A tryptophan in a helical stretch of rice Expansin-A10 marks one side of a site on the protein's expansin-like EG45 domain. The site also takes in hydrophobic side chains, a lysine and several loop segments. The binder is a nanobody of 119 residues.

Target sequence: GGACGFGDLGKHGYGMATVGLSTALFERGAACGGCYEVKCVDDLKYCLPGTSIVVTATNFCAPNFGLPADAGGVCNPPNHHFLLPIQSFEKIALWKAGVMPIQYRRVNCLRDGG

Starting nanobody sequence: QVQLQESGGGLVQPGGSLRLSCAASGFDFEDYWMSWVRQAPGEGREWVSTIRVLFGKTYYADSVKGRFTIARDNVKNTLYLLMDSLKSDDTAVYYCARIEVFAQEYDYWGQGTQVTVSS

Predicted complex (target, then binder):
């Protein structure tokens, strides 16, 4: 699955961690398959210091205009948002924060054996 | 068996005040964000206010800032909306709604309570 049309993501060598990208980041599908290092910043209460994760963009995080962009509509324009599964979120922040400020950068994708 | 039950609506004169309550049950209240959303006759739903229940951070629509206060009581699992300086434009059915942030949706709604502001 996923909006990028990948099947079984484990068999494609992209690793286990996937992410959905908001409209501002998705680039009409051009971001698909890209890998990003993500870390929690600026939130001393919730960020886990010294941690980061690498995720693969596999999904579009669609806007929901029934929610305000700053109060639950996390993927609404103009937000640059990575919609992380909770298992990925909790590696870099306390999950009950729900939302965290991040820095991200494009990186080479990690693969088993290479 | 998530349940949200609003109360406290009524008829009030312009400039008056009301306190709405939303009794929540069937879930861990602190795990969610909670909102008040209102719907005037013949109009779509309008977001009013949101609170991040665990930490108490609040957000308000511009139309209600300075007049409405959202609050919660985590012991009683109850959401509140304190409405002051009410205007006729505030007339609506007020719903409390639960937000699942990881899913980006209002996933449960109460049945609503009517607020009518008229002379």
């Amino acid at each position: 699955g996923g909006a990028c049309g990948f099947g079984d993501l484990g068999k494609h060598g992209y690793g286990m961690a996937t992410v959905g990208l908001s409209t501002a980041l998705f680039e009409r599908g051009a971001a698909c398959g890209g890998c990003y290092e993500v870390k929690c910043v600026d939130d001393l209460k919730y960020c886990l210091p010294g941690t980061s994760i690498v995720v693969t963009a596999t999904n579009f995080c669609a806007p929901n205009f029934g929610l305000p962009a700053d109060a639950g509509g996390v993927c609404n324009p103009p937000n640059h948002h990575f919609l992380l599964p909770i298992q990925s979120f909790e590696k870099i922040a306390l999950w009950k924060a729900g939302v965290m400020p991040i820095q991200y950068r494009r990186v080479n994708c990690l693969r088993d054996g290479g | 068996q998530v349940q949200l039950q609003e109360s406290g609506g009524g008829l009030v004169q312009p400039g008056g005040s009301l306190r709405l309550s939303c009794a929540a049950s069937g879930f861990d209240f602190e795990d969610y964000w909670m909102s008040w959303v209102r719907q005037a006759p013949g109009e779509g739903r309008e977001w009013v206010s949101t609170i991040r229940v665990l930490f108490g951070k609040t957000y308000y629509a511009d139309s209600v800032k300075g007049r409405f206060t959202i609050a919660r009581d985590n012991v009683k699992n109850t959401l509140y909306l304190l409405m002051d300086s009410l205007k006729s434009d505030d007339t609506a059915v007020y719903y409390c709604a639960r937000i699942e942030v990881f899913a980006q949706e209002y996933d449960y709604w109460g049945q609503g309570t009517q607020v009518t502001v008229s002379s």

Residues are numbered sequentially along each chain, not by an antibody scheme. Every structure and every shift in binding comes from computation, not measurement. Each mutant is compared with the reference, meaning the best design so far, which at first is the starting nanobody.

What does Y106M, in the binder's CDR3, do? Predicted affinity stays about the same, and the reference is unchanged. A flexible thioether replaces an aromatic ring and its hydroxyl, but neither version can be placed reliably on the target, so there are no contacts to compare.

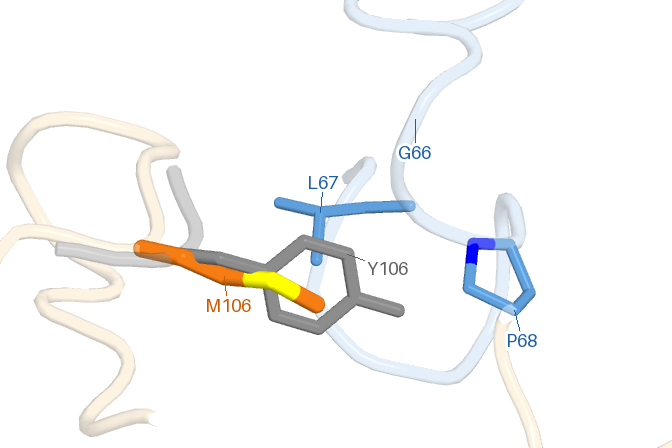
Y106M is shown with the old side chain in gray, the new one in orange, and target Gly66, Leu67 and Pro68 in blue. Here and below, any dashes link polar atoms that lie close in one sampled model; a bond that most other predictions lack is treated as absent in the text.

How does F55Y, which adds a hydroxyl to a CDR2 ring, fare? The mutant is less likely to bind, by the model, so Phe55 stays. Its position on the target is as uncertain as that of the reference, which leaves the loss unexplained.

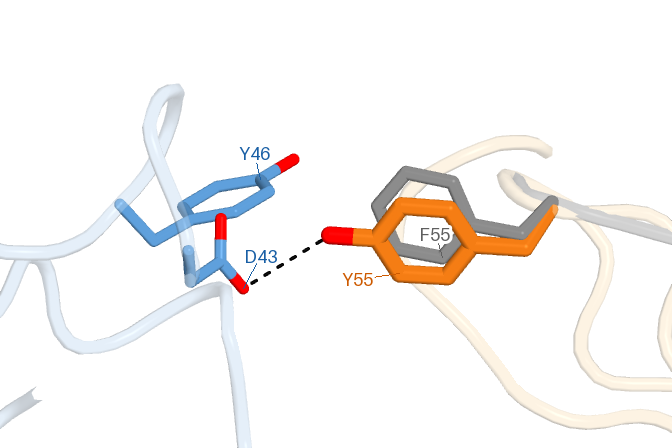
F55Y appears near target Asp43 and Tyr46, with the old binder laid onto the new pose.

Does V101M in CDR3 make a difference? The modelled interaction is essentially unchanged, and Val101 is retained. Methionine is longer than valine and also hydrophobic, but the complex still has no dependable geometry to interpret.

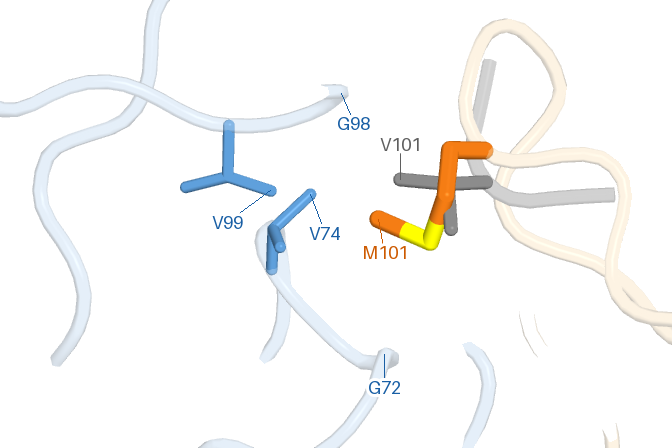
V101M is drawn with target Gly72, Val74, Gly98 and Val99.

What about Y106H, which puts a smaller, more polar ring in CDR3? Predicted affinity falls, and the substitution is dropped. Since methionine is tolerated here, hydrophobic character may matter more than aromaticity, though no trustworthy structure of this mutant supports that inference.

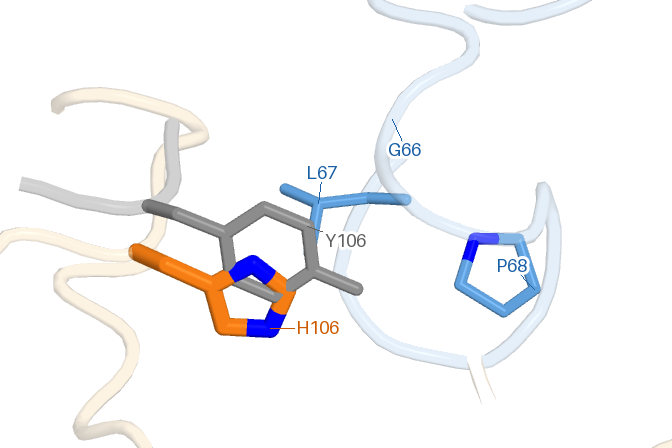
Y106H is seen beside target Gly66, Leu67 and Pro68.

What follows when Q104N shortens a CDR3 amide side chain by one carbon? The modelled interaction gets stronger, and this mutant becomes the reference. The nanobody now takes up a credible position on the target. Its Asn104 lies against target Cys61 and Leu83 and hydrogen-bonds to the backbone of Ala62, while its own backbone bonds to target Asn64. The shorter side chain plausibly lets both bonds form at once, although glutamine offers no reliable structure for comparison.

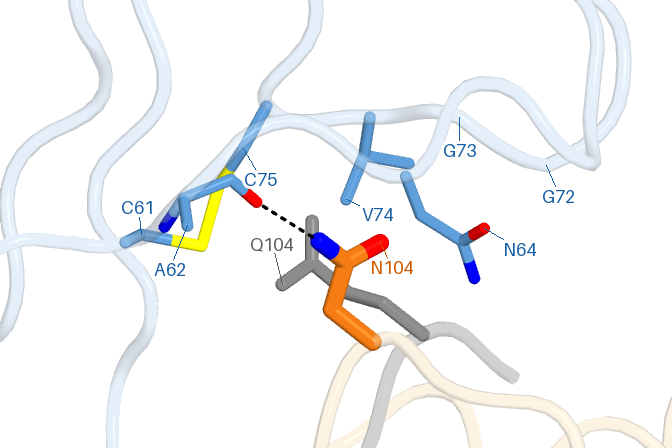
Q104N is shown among target residues including Cys61, Ala62, Asn64 and Cys75.

How does the neighboring CDR3 substitution E105G turn out? Predicted affinity rises sharply, and E105G joins Q104N in the reference. Binder Glu105 only grazes target Asn64, and Gly105 has just faint contact with Asn64 and Leu67. Elsewhere, binder Trp33 gains contact with target Ala71 and binder Asn104 with target Cys75, while binder Tyr106 stops packing against target Gly66. Glycine removes both bulk and charge and frees the backbone, which may let its neighbors settle more closely.

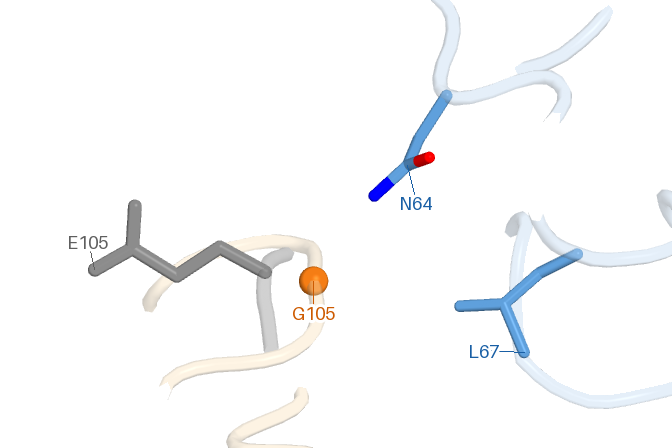
E105G is pictured next to target Asn64 and Leu67.

Does it matter if L54I moves the branch point of a CDR2 side chain? Predicted affinity holds about level, so the reference keeps Leu54. Both isomers rest against target Lys96. Binder Asp28 gains a salt bridge to that lysine and binder Val101 meets target Val99, while binder Tyr59 leaves target Asp70. These shifts may roughly cancel.

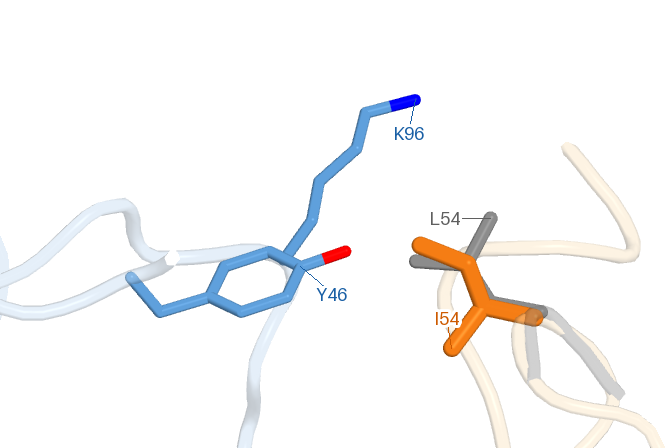
L54I is displayed with target Tyr46 and Lys96.

And L54F, with an aromatic ring at the same position? The modelled interaction gets weaker, and Leu54 again remains. Phenylalanine still lies against target Lys96, and new contacts appear, including a salt bridge from binder Glu30 to that lysine. However, binder Asn104 loses touch with target Leu83. The larger ring may shift the nanobody at the expense of the CDR3 fit.

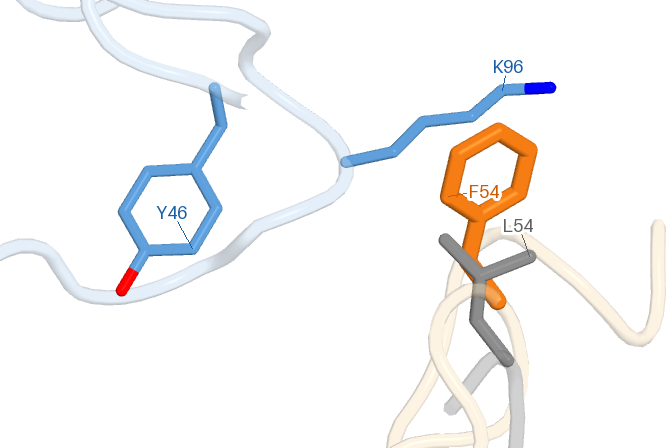
L54F is drawn beside target Tyr46 and Lys96.

What does F55Y do in CDR2 now that the reference carries Q104N/E105G? Predicted affinity is lower in this setting too, and the mutant is set aside. Binder Phe55 sits against target Tyr46 and Ala97. Tyrosine keeps the Tyr46 contact and hydrogen-bonds to target Asp43 but gives up Ala97, while binder Leu54 trades target Lys96 for Tyr46. The new bond perhaps fails to repay the altered packing and the cost of taking a hydroxyl out of water.

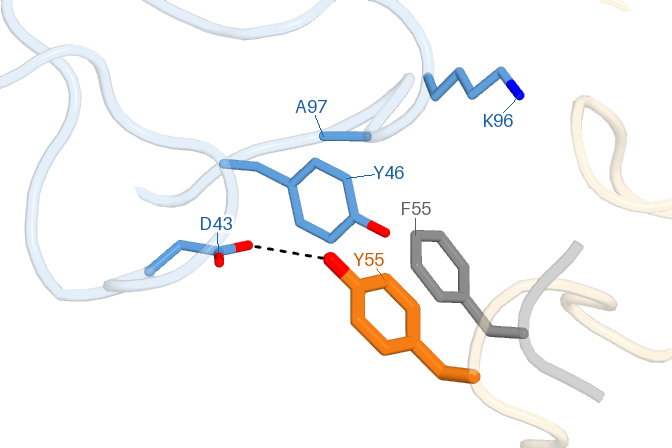
F55Y is shown with target Asp43, Tyr46, Lys96 and Ala97.

What happens when F102M exchanges a CDR3 ring for a flexible chain? The mutant is far less likely to bind, by the model, and Phe102 stays. Both residues touch target Ile86, Phe89 and Gly98, so their partners alone do not explain the drop. Binder Val101 gains target Val99, but binder Trp33 loses it, and binder Tyr59 parts from target Asp70. A rigid, flat ring probably fills this hydrophobic patch better than methionine does.

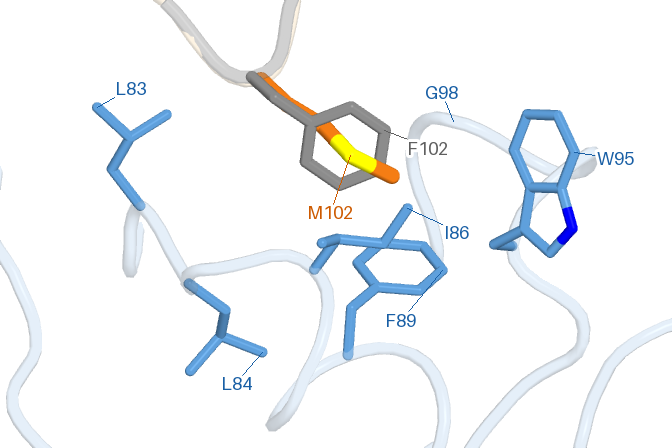
F102M appears amid target Leu83, Leu84, Ile86, Phe89, Trp95 and Gly98.

What is the effect of E100N, which removes a negative charge from CDR3? Predicted affinity is slightly higher, and the substitution is carried into the reference. Neither residue makes lasting contact with the target, but the adjacent binder Val101 now packs against target Val74 and Val99. The small benefit therefore seems indirect, perhaps arising from the shape of the loop.

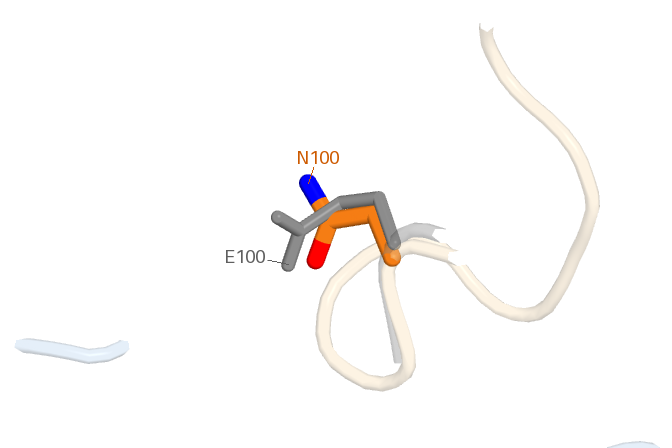
E100N is shown with no target residue close enough to be drawn.

How does F102Q, a polar substitution in CDR3, compare with this reference? Predicted affinity falls, so it is not adopted. Glutamine touches target Trp95 and hydrogen-bonds to the backbone of Gly98, but lacks phenylalanine's contacts with Ile86 and Phe89. Binder Thr50 also loses its bond to the backbone of target Ala71. New salt bridges from binder Asp28 and Glu30 to target Lys96 apparently cannot make up for such losses.

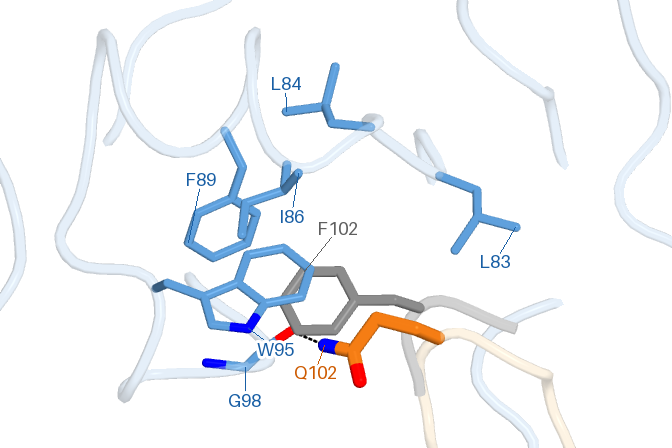
F102Q is seen with target residues including Ile86, Phe89, Trp95 and Gly98.

What comes of giving the CDR3 glycine a large side chain through G105Y? The modelled interaction gets much weaker, and Gly105 is kept. For all its size, tyrosine merely brushes target Asn64. Some contacts form elsewhere, but binder Thr50, Phe55 and Val101 lose interactions with target Ala71, Ala97 and Val74, respectively. With glutamate also inferior to glycine, this position seems to need smallness or backbone freedom.

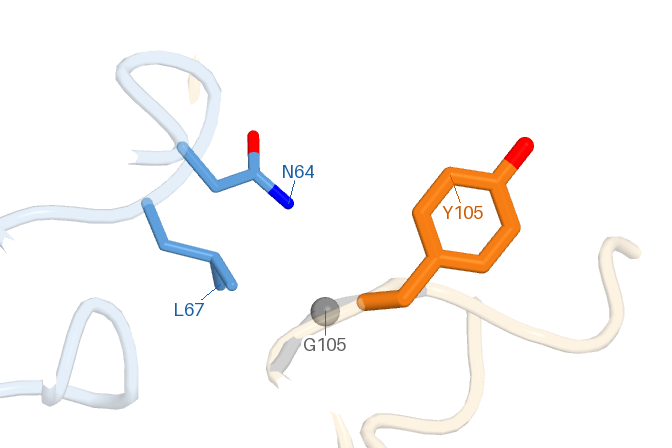
G105Y is pictured alongside target Asn64 and Leu67.

Where does F102Y, which keeps the CDR3 ring and adds a hydroxyl, rank? Its predicted affinity is far lower, leaving the reference as it is. Tyrosine retains the contacts with target Ile86, Phe89 and Gly98, adds Trp95, and hydrogen-bonds to the backbones of Trp95 and Gly98. Binder Phe55 loses target Ala97, but the contacts hardly account for so large a fall. Burying a hydroxyl in a snug, largely nonpolar spot may cost more than its bonds return.

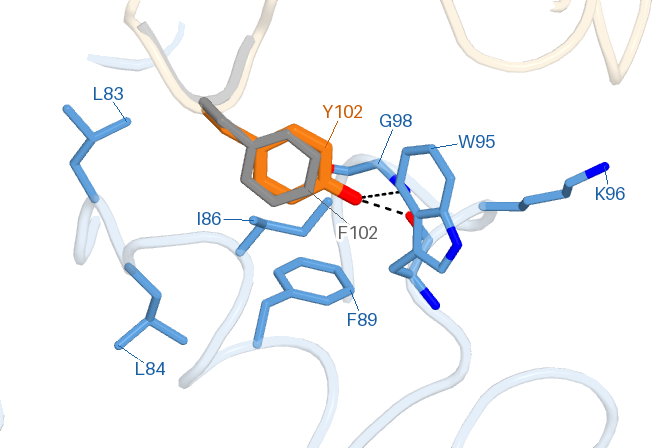
F102Y is drawn among target residues including Ile86, Phe89, Trp95, Lys96 and Gly98.

What does T50Y, a larger residue in CDR2, bring? By the model, the mutant is much less likely to bind, and Thr50 remains. Threonine nestles against target Ala71 and hydrogen-bonds to its backbone. With tyrosine, the nanobody can no longer be placed with confidence, suggesting that this close approach leaves no room for a ring.

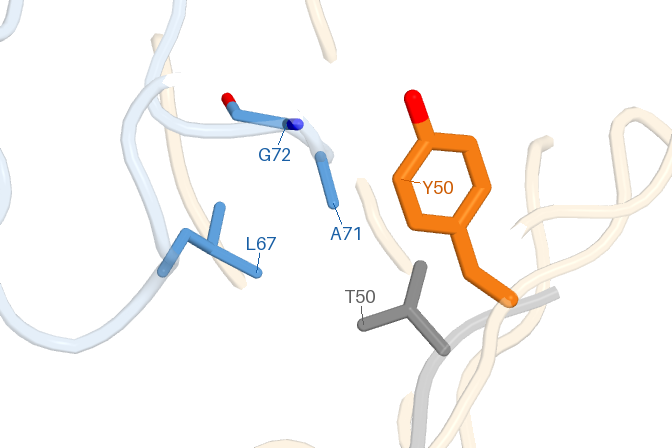
T50Y is shown near target Leu67, Ala71 and Gly72.

The best design overall is E100N/Q104N/E105G. Its predicted affinity is far higher than that of the starting nanobody, and its interface is modelled with moderate confidence.

Final nanobody sequence: QVQLQESGGGLVQPGGSLRLSCAASGFDFEDYWMSWVRQAPGEGREWVSTIRVLFGKTYYADSVKGRFTIARDNVKNTLYLLMDSLKSDDTAVYYCARINVFANGYDYWGQGTQVTVSS

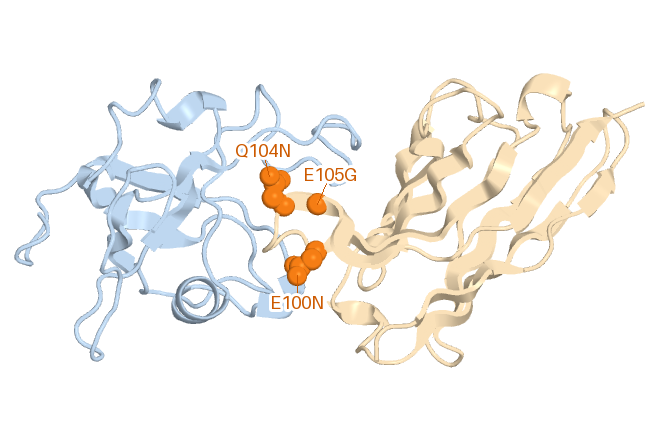
The whole final complex shows the target in pale blue and the binder in pale orange, with the side chains changed by E100N/Q104N/E105G as orange spheres.

Against this target, the predictions favor a CDR3 that combines nonpolar packing with short hydrogen-bonding reach. Binder position 102 does best with phenylalanine against target Ile86, Phe89 and Gly98, and position 104 with asparagine bonding to the backbone of target Ala62. Glycine is strongly preferred at binder position 105 and asparagine slightly at 100, both apparently for indirect reasons.

In CDR2, the predictions favor a small threonine at 50 against target Ala71, leucine or isoleucine at 54 against Lys96, and phenylalanine at 55 against Tyr46 and Ala97. Binder Trp33, Trp47 and Tyr59 also gather around target Ala71, and binder Asp31 pairs with target Lys96, though no mutant tests these positions. The changes to avoid are added bulk at binder positions 50, 54 and 105, a hydroxyl on the ring at 55 or 102, loss of the ring at 102, and probably histidine at 106. Extra hydrogen bonds and salt bridges do not by themselves raise predicted affinity at this site.